# A helical minibinder for an Abeliophyllum PMEI domain

A tyrosine on one of the target's helices is the landmark of this site, and two binder helices gather around it. The target is a PMEI domain-containing protein from Abeliophyllum distichum, and the binder is a 94-residue miniprotein. Every structure and binding outcome here comes from computation, not experiment.

Target sequence: MFDNVKADLIGDICSEAHNHVSCNQVLRSVPHSAKADLRDLGQIAIDKATAMAKTTLILVKALGKGQVSSICAEVFGDVIHNLNECPGLLRSSNRLSPNDLSAEASSAMYELVACDDKYEGNEPANVKQAIQTTYDTLSIILAIAARL

Starting binder: MTLSEARALSYMFKKLARFITGEQALAIQKKIHEENLSEAESVLLTVSTALVNQGVEQNDEVSDAAERFIKNEDNEEIQFELADEMAEKFAELQ

In silico complex, binder last:
């Protein structure tokens, strides 16, 4: 039997993600990820994005109580709320749940742009990197949702 | 992009997600990012994609709601109501 082994599911997903390198790092970082199916990989991405968003919220609040930090704290609250919806949508057998999962990820990505724009490059490098990492990880969820 | 604009787009995408495919949602996000599309351009791209999926070239009621959404960029509550209106009209087209 000549089953063309799908060369690399993770590689195929990451070719559609915003940051191919970080996508491979995230999805290959857990034991047995080479045997993970699409939904297992989705949960890995959701868990990583959620952890990063929570970390970033803490970092943003530590910058102070200015208007920019308040706006970005609201953004990360919204992002975390979206991410809390993702596991149920990922596991659901409802035919429209992949569409809703796409919406949760993409809508969170839009709000991150607003936060990043408000800093205008004045944030510390670690905060800028945390925001970018959250964005990149959300893009993995979006790429996975598109294949469901 | 302002927070208000981003929240309005976020809400609209959630309400219209069921009328586009996941592949279309990915393509829309890539285009918005790569071409730095405005709020208006992002709304119109999403709405036109959903209309094509319903097999129509145009719908005056949807187009009117989308234009009013764009015009009310400083009023989240009205934009949320218009996103709900668009979703209801797409549901009627199914």
């Amino acid at each position: 039997m000549f089953d063309n082994v799908k060369a690399d599911l993770i590689g195929d997903i990451c070719s559609e993600a915003h940051n191919h390198v970080s996508c491979n790092q995230v999805l290959r970082s857990v034991p047995h990820s080479a045997k993970a199916d699409l939904r297992d990989l989705g949960q890995i991405a959701i868990d990583k994005a959620t952890a990063m968003a929570k970390t970033t919220l803490i970092l943003v609040k530590a910058l102070g109580k200015g208007q920019v930090s308040s706006i970005c704290a609201e953004v990360f609250g919204d992002v975390i709320h979206n991410l809390n919806e993702c596991p149920g949508l990922l596991r659901s057998s409802n035919r429209l749940s992949p569409n809703d999962l796409s919406a949760e990820a993409s809508s969170a990505m839009y709000e991150l742009v607003a936060c990043d724009d408000k800093y205008e490059g004045n944030e510390p490098a670690n905060v800028k990197q945390a925001i970018q990492t959250t964005y990149d990880t959300l893009s993995i969820i979006l790429a996975i949702a598109a294949r469901l | 992009m302002t927070l208000s604009e981003a929240r309005a787009l976020s809400y609209m995408f959630k309400k219209l997600a069921r009328f586009i495919t996941g592949e279309q949602a990915l393509a829309i996000q890539k285009k918005i990012h790569e071409e730095n599309l405005s709020e208006a351009e992002s709304v119109l791209l999403t709405v036109s994609t959903a209309l094509v999926n319903q097999g129509v070239e145009q719908n005056d009621e949807v187009s009117d709601a989308a234009e009013r959404f764009i015009k009310n960029e400083d009023n989240e509550e009205i934009q949320f109501e218009l996103a709900d209106e668009m979703a209801e009209k797409f549901a009627e087209l199914q």

The tyrosine is target Y110. Binder helix 1 runs past it and faces several acidic residues, while helix 2 reaches target L142, E16 and H18. All replacements are in the binder. Each candidate is built from and compared with the reference, the best design up to that point.

## Helix 1 and the turn into helix 2

G22P alters a glycine in helix 2 that only grazes target S102 and A146. Should this replacement be made, predicted recognition of the target improves, and the candidate becomes the reference. The proline rests against target P98, N99 and A146, and binder E23 now reaches A146 too. Its ring probably supplies missing nonpolar surface while stiffening the start of the helix.

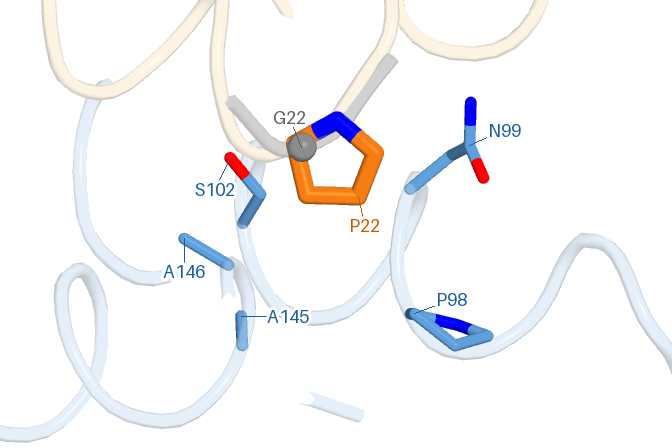
G22P beside target P98, N99 and A146, with the old side chain gray, the new one orange and target residues blue. In every panel, a dashed line is a polar contact in that particular model; a bond that most other predictions lack is treated as absent in the text.

A6R lengthens a helix 1 alanine that lies against target E111. On this prediction, binding is weaker, and the reference stays. The arginine forms a salt bridge with target D117 and touches Y110, V113 and A114, but binder M1 loses the latter two. The long side chain appears to displace its neighbor, at a cost the salt bridge does not repay.

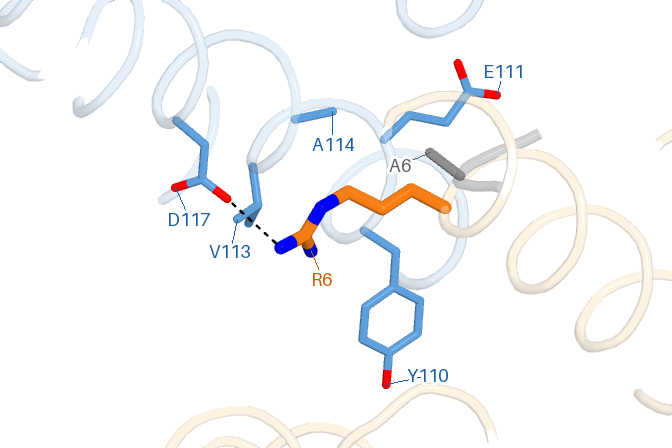
A6R with target Y110, E111, V113, A114 and D117.

L9K+T21K changes a leucine touching target Y110 and a loop threonine that brushes target N99. Modeling suggests a large loss of affinity, and the pair is dropped. K9 still meets the tyrosine, K21 finds no stable partner, and binder K14 loses its hydrogen bond to target N82. Either lysine could be responsible.

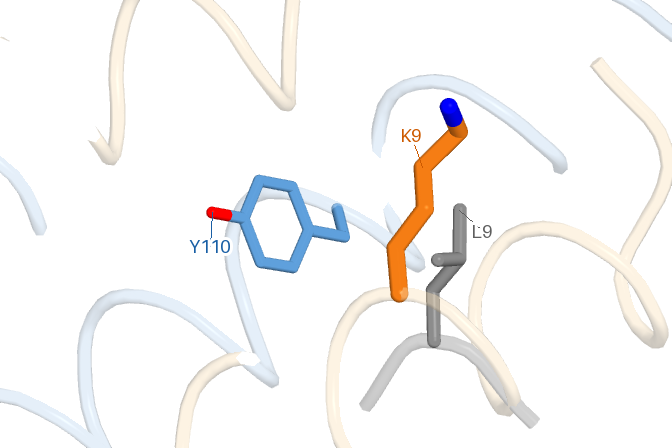
L9K next to target Y110.

Consider R7K, at an arginine that forms salt bridges with target E74 and D78. It leaves predicted binding about where it was and is not adopted. Lysine keeps both bridges, so this acidic patch does not seem to need arginine specifically.

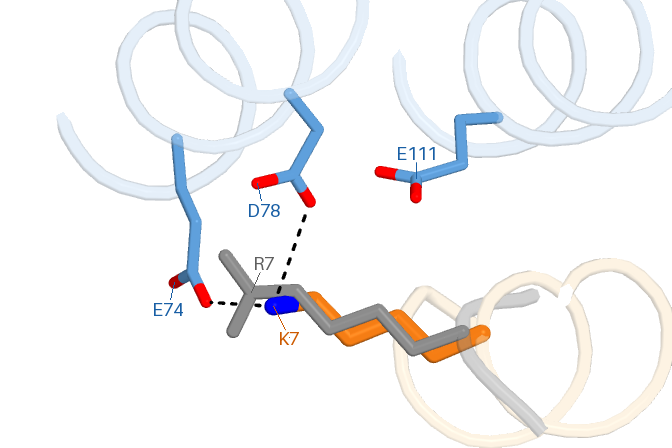
R7K facing target E74, D78 and E111.

L9F+K14L replaces the leucine on target Y110 and a lysine that hydrogen-bonds to target N82 and pairs with E104. With both changes, predicted recognition deteriorates sharply, and the reference stands. The binder cannot be placed reliably on the target. Leucine can make neither of the lysine's polar interactions, which is a plausible cause, although phenylalanine may also crowd the tyrosine.

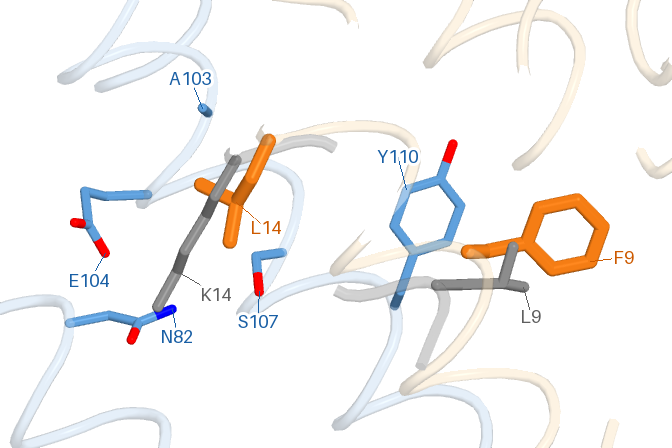
L9F+K14L with target N82, E104 and Y110.

## The L142 patch and the binder's amino-terminal end

A25L+L26A moves bulk along helix 2. Binder A25 lightly touches target S102 and L142, while L26 covers target E16, L142, A143 and A146. Predicted binding is essentially no different, so the reference is kept. L25 reaches target S102, A103 and S106, A26 retains only L142, and binder K30 loses its salt bridge to E16. The gains and losses may cancel.

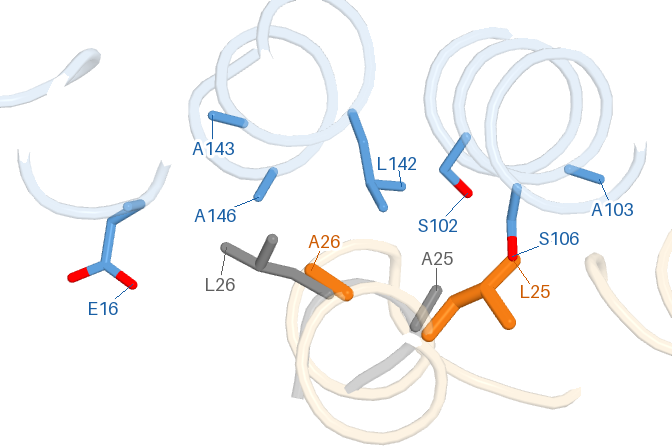
A25L+L26A among target E16, S102, S106, L142 and A146.

S10L+P22V replaces a serine that touches target S107 and hydrogen-bonds to E111, along with the proline against target P98, N99 and A146. The model indicates a severe loss of affinity, and the candidate is discarded. No dependable bound arrangement emerges. Leucine may be too large for the close approach to S107, and valine lacks proline's backbone constraint, but the two effects cannot be separated.

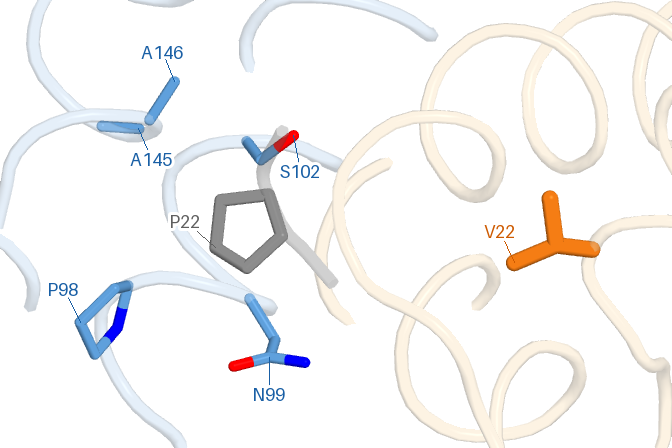
P22V near target P98, N99 and A146, with the variant laid onto the earlier design's pose.

Consider M1F+A25T, where the methionine lies across target Y110, V113 and A114 and the alanine skims S102 and L142. The pair worsens predicted binding and is set aside. F1 keeps V113 and A114 and makes a backbone hydrogen bond to target D117, but leaves Y110. T25 touches S102. A rigid ring may follow this surface less well than methionine, or the branched threonine may suit the helix poorly.

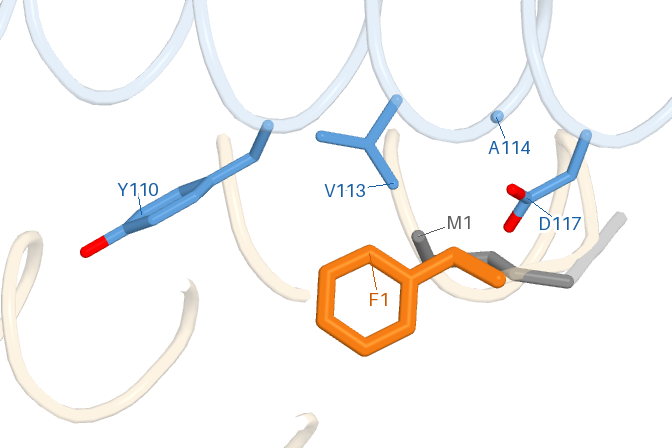
M1F with target Y110, V113, A114 and D117.

L9S+L26I changes the leucine on target Y110 and the one spanning target E16, L142, A143 and A146. If both are made, predicted recognition continues much as before, as does the reference. Serine still touches Y110, and isoleucine keeps only L142, while binder P22 gains target S102 and A145. Neither leucine appears indispensable.

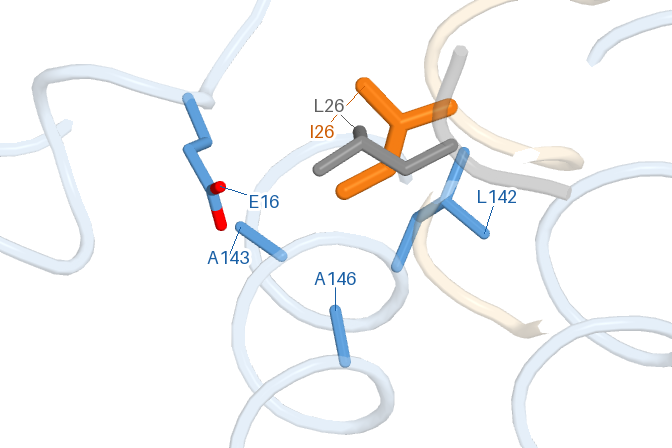
L26I beside target E16, L142, A143 and A146.

L26W puts a much larger residue on that same patch of target E16, L142, A143 and A146. The prediction is for weaker binding, and the replacement is not kept. Tryptophan holds the patch except for A146, while binder M1 and L9 both lose target Y110. Since alanine and isoleucine are tolerated here in their pairs, excess bulk probably shifts the binder's seating.

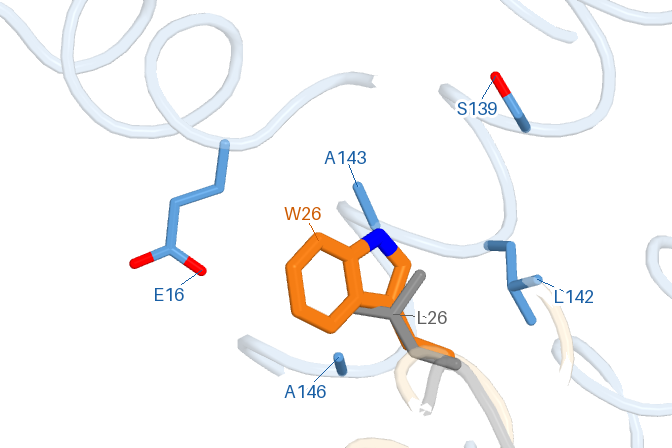
W26 of the L26W candidate near target E16, S139, L142 and A143.

T2V+R7H alters a threonine at the fringe of target A114 and the arginine bridging target E74 and D78. In the model, the binder roughly retains its affinity, and the reference is unchanged. V2 stays peripheral. H7 gives up the salt bridges but hydrogen-bonds to D78 and touches target E111. Arginine, lysine and histidine can all donate a hydrogen bond, which may be enough here.

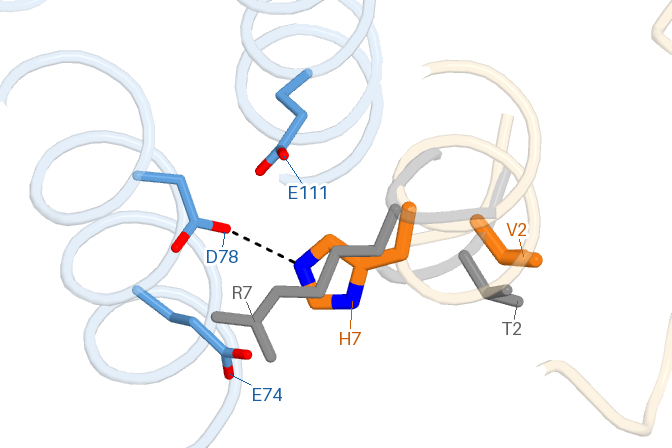
T2V+R7H with target E74, D78 and E111.

## Around target Y110 and H18

Consider F13T+L51A. The phenylalanine lies against target S107 and Y110, whereas the leucine, in helix 3, has no lasting contact with the target. The pair improves predicted binding and is carried forward as the new reference. T13 touches target A103, and A51 remains out of contact. Binder A6 gains Y110, and the backbone of binder S10 hydrogen-bonds to S107. Removing the ring may let helix 1 settle closer, though L51A could contribute through the binder's fold.

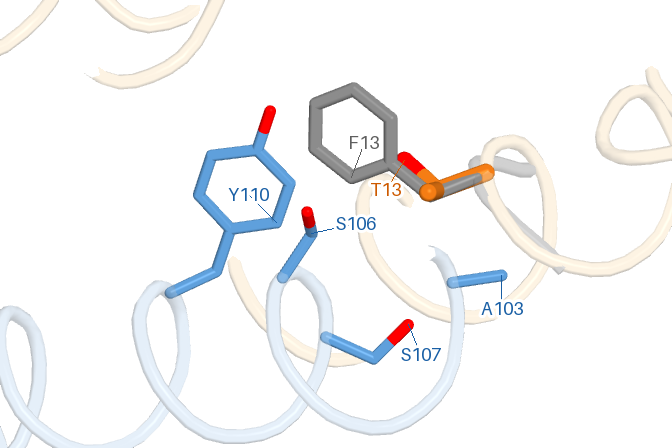
F13T among target A103, S106, S107 and Y110.

K14H+Q29M replaces the lysine bonded to target N82 and E104, and a glutamine that touches target S106, Y110 and L142 and hydrogen-bonds to the tyrosine. With these replacements, predicted recognition falls off steeply, and the reference holds. H14 hydrogen-bonds to E104 and target S107 but loses the salt bridge and the bond to N82. M29 adds target M109 and Y135 but loses the hydrogen bond to Y110. The extra nonpolar contact apparently cannot replace these polar interactions, though neither change is tested alone.

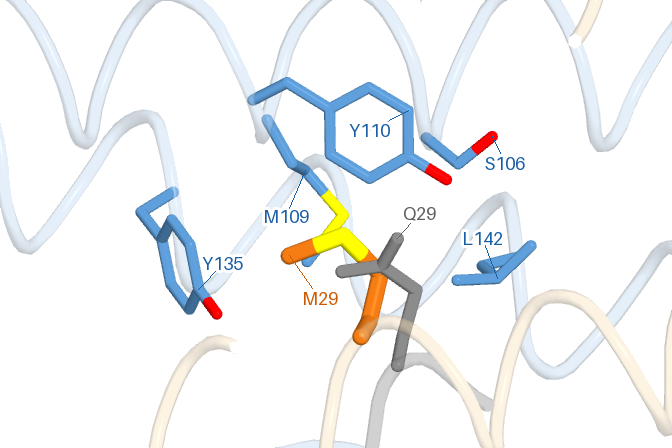
Q29M with target S106, M109, Y110, Y135 and L142.

L3M+E23K changes a leucine against target I71 and E74 and a glutamate against target A146. By this prediction, binding is about the same, and neither change is retained. M3 extends to target V75, and K23 adds a hydrogen bond to the backbone of A146. Both lie toward the edges of the site, where added contacts may count for little.

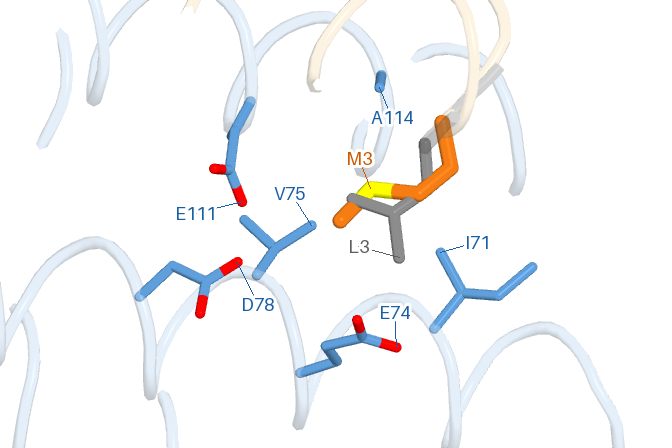
L3M beside target I71, E74 and V75.

H33N replaces a helix 2 histidine resting on target H18. Modeled affinity is largely preserved, and the reference remains. Asparagine hydrogen-bonds to H18, and binder Q29 switches its hydrogen bond from target Y110 to Y135. This corner seems to accept alternative polar arrangements.

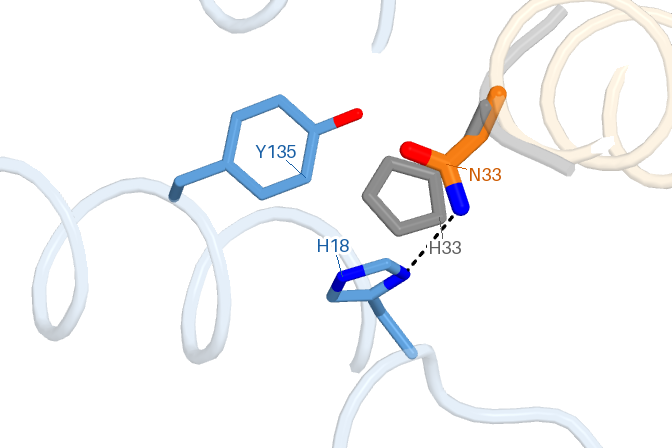
H33N near target H18 and Y135.

## Target E111, S107 and E16

Consider A6K+K30Y, at the alanine against target Y110 and E111 and the lysine paired with target E16. The combination greatly worsens predicted binding and is dropped. K6 spreads over target Y110, V113 and A114, while binder M1 loses Y110, V113 and its backbone bond to D117. Y30 trades the salt bridge for hydrogen bonds to the backbone of target E16 and A17. The displacement of M1 echoes A6R and suggests crowding at position 6, although the tyrosine may add to the loss.

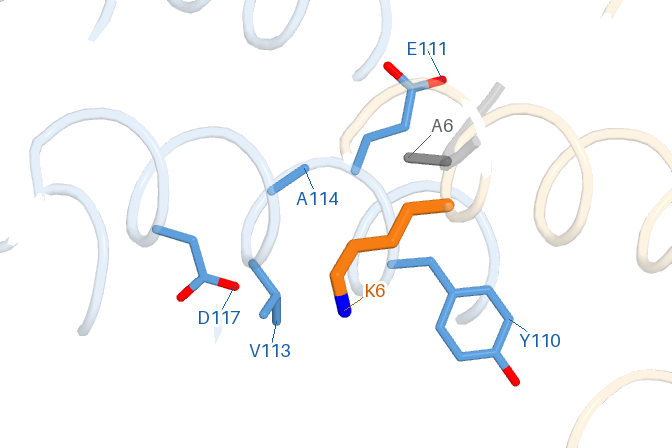
A6K with target Y110, E111, V113, A114 and D117.

S10A+T21S trims the serine hydrogen-bonded to target S107 and the threonine just within reach of target N99. With both in place, predicted recognition is practically unaltered, and the reference is kept. A10 preserves the backbone hydrogen bond and close contact with S107, and S21 stays marginal. Given the earlier leucine candidate, small size probably matters more at position 10 than the hydroxyl does.

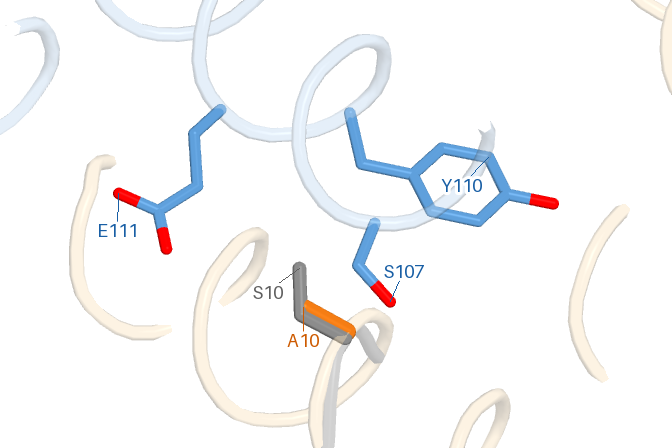
S10A beside target S107, Y110 and E111.

K30Q removes the charge from the lysine that forms a salt bridge with target E16. On this prediction, binding hardly differs, and the replacement is not adopted. Glutamine hydrogen-bonds to the backbone of E16, and binder L26 regains target A146. The bridge appears dispensable, so its loss alone is unlikely to explain the A6K+K30Y result.

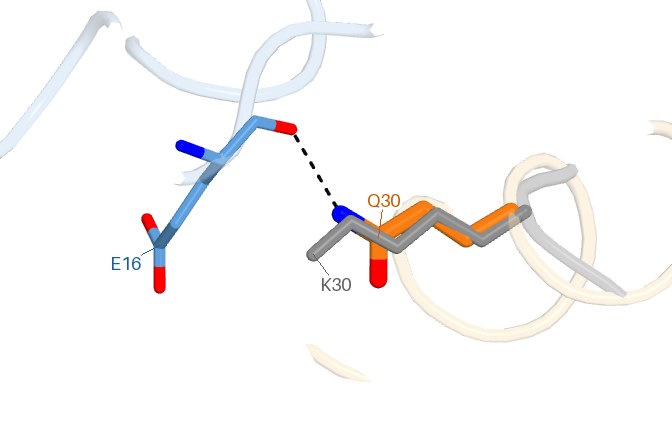
K30Q facing target E16.

## The complete interface

The best design overall is the starting binder with G22P+F13T+L51A. Its predicted binding is far better than that of the start, and its interface is modeled with confidence.

Final binder: MTLSEARALSYMTKKLARFITPEQALAIQKKIHEENLSEAESVLLTVSTAAVNQGVEQNDEVSDAAERFIKNEDNEEIQFELADEMAEKFAELQ

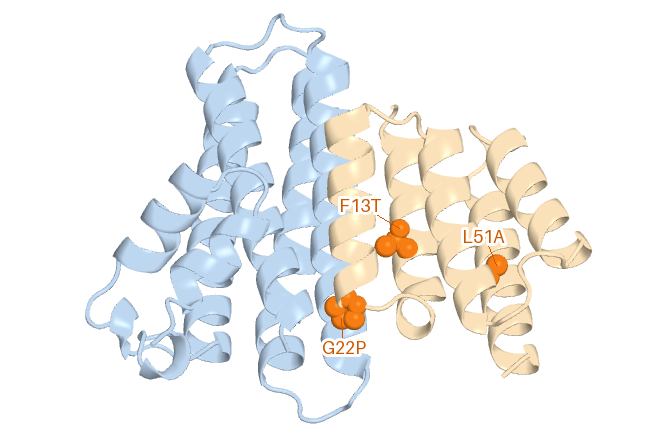
The final complex, with the target pale blue, the binder pale orange and the side chains that differ from the start shown as orange spheres.

## What the target asks of a binder

The predictions favor a close fit around target Y110, which binder M1, A6, L9, Q29 and I32 surround. Along helix 1 they favor small side chains: alanine at 6, serine or alanine at 10, and threonine over phenylalanine at 13, the last seen only together with L51A. Proline at 22, against target P98, N99 and A146, is the one improvement isolated by a single replacement.

Among polar contacts, the models favor keeping binder K14 on target N82 and E104, and binder Q29 beside Y110, although both are changed only in pairs. Position 7 accepts arginine, lysine or histidine opposite target D78. Positions 30 and 33 tolerate neutral amides, and position 26 accepts a small or medium aliphatic residue against target L142.

The predictions disfavor long basic side chains at 6 and tryptophan at 26. On evidence from paired changes only, they also caution against phenylalanine at 1, lysine or phenylalanine at 9, and leucine at 10. An added contact or salt bridge is not expected to help if it pushes neighboring binder residues off the target.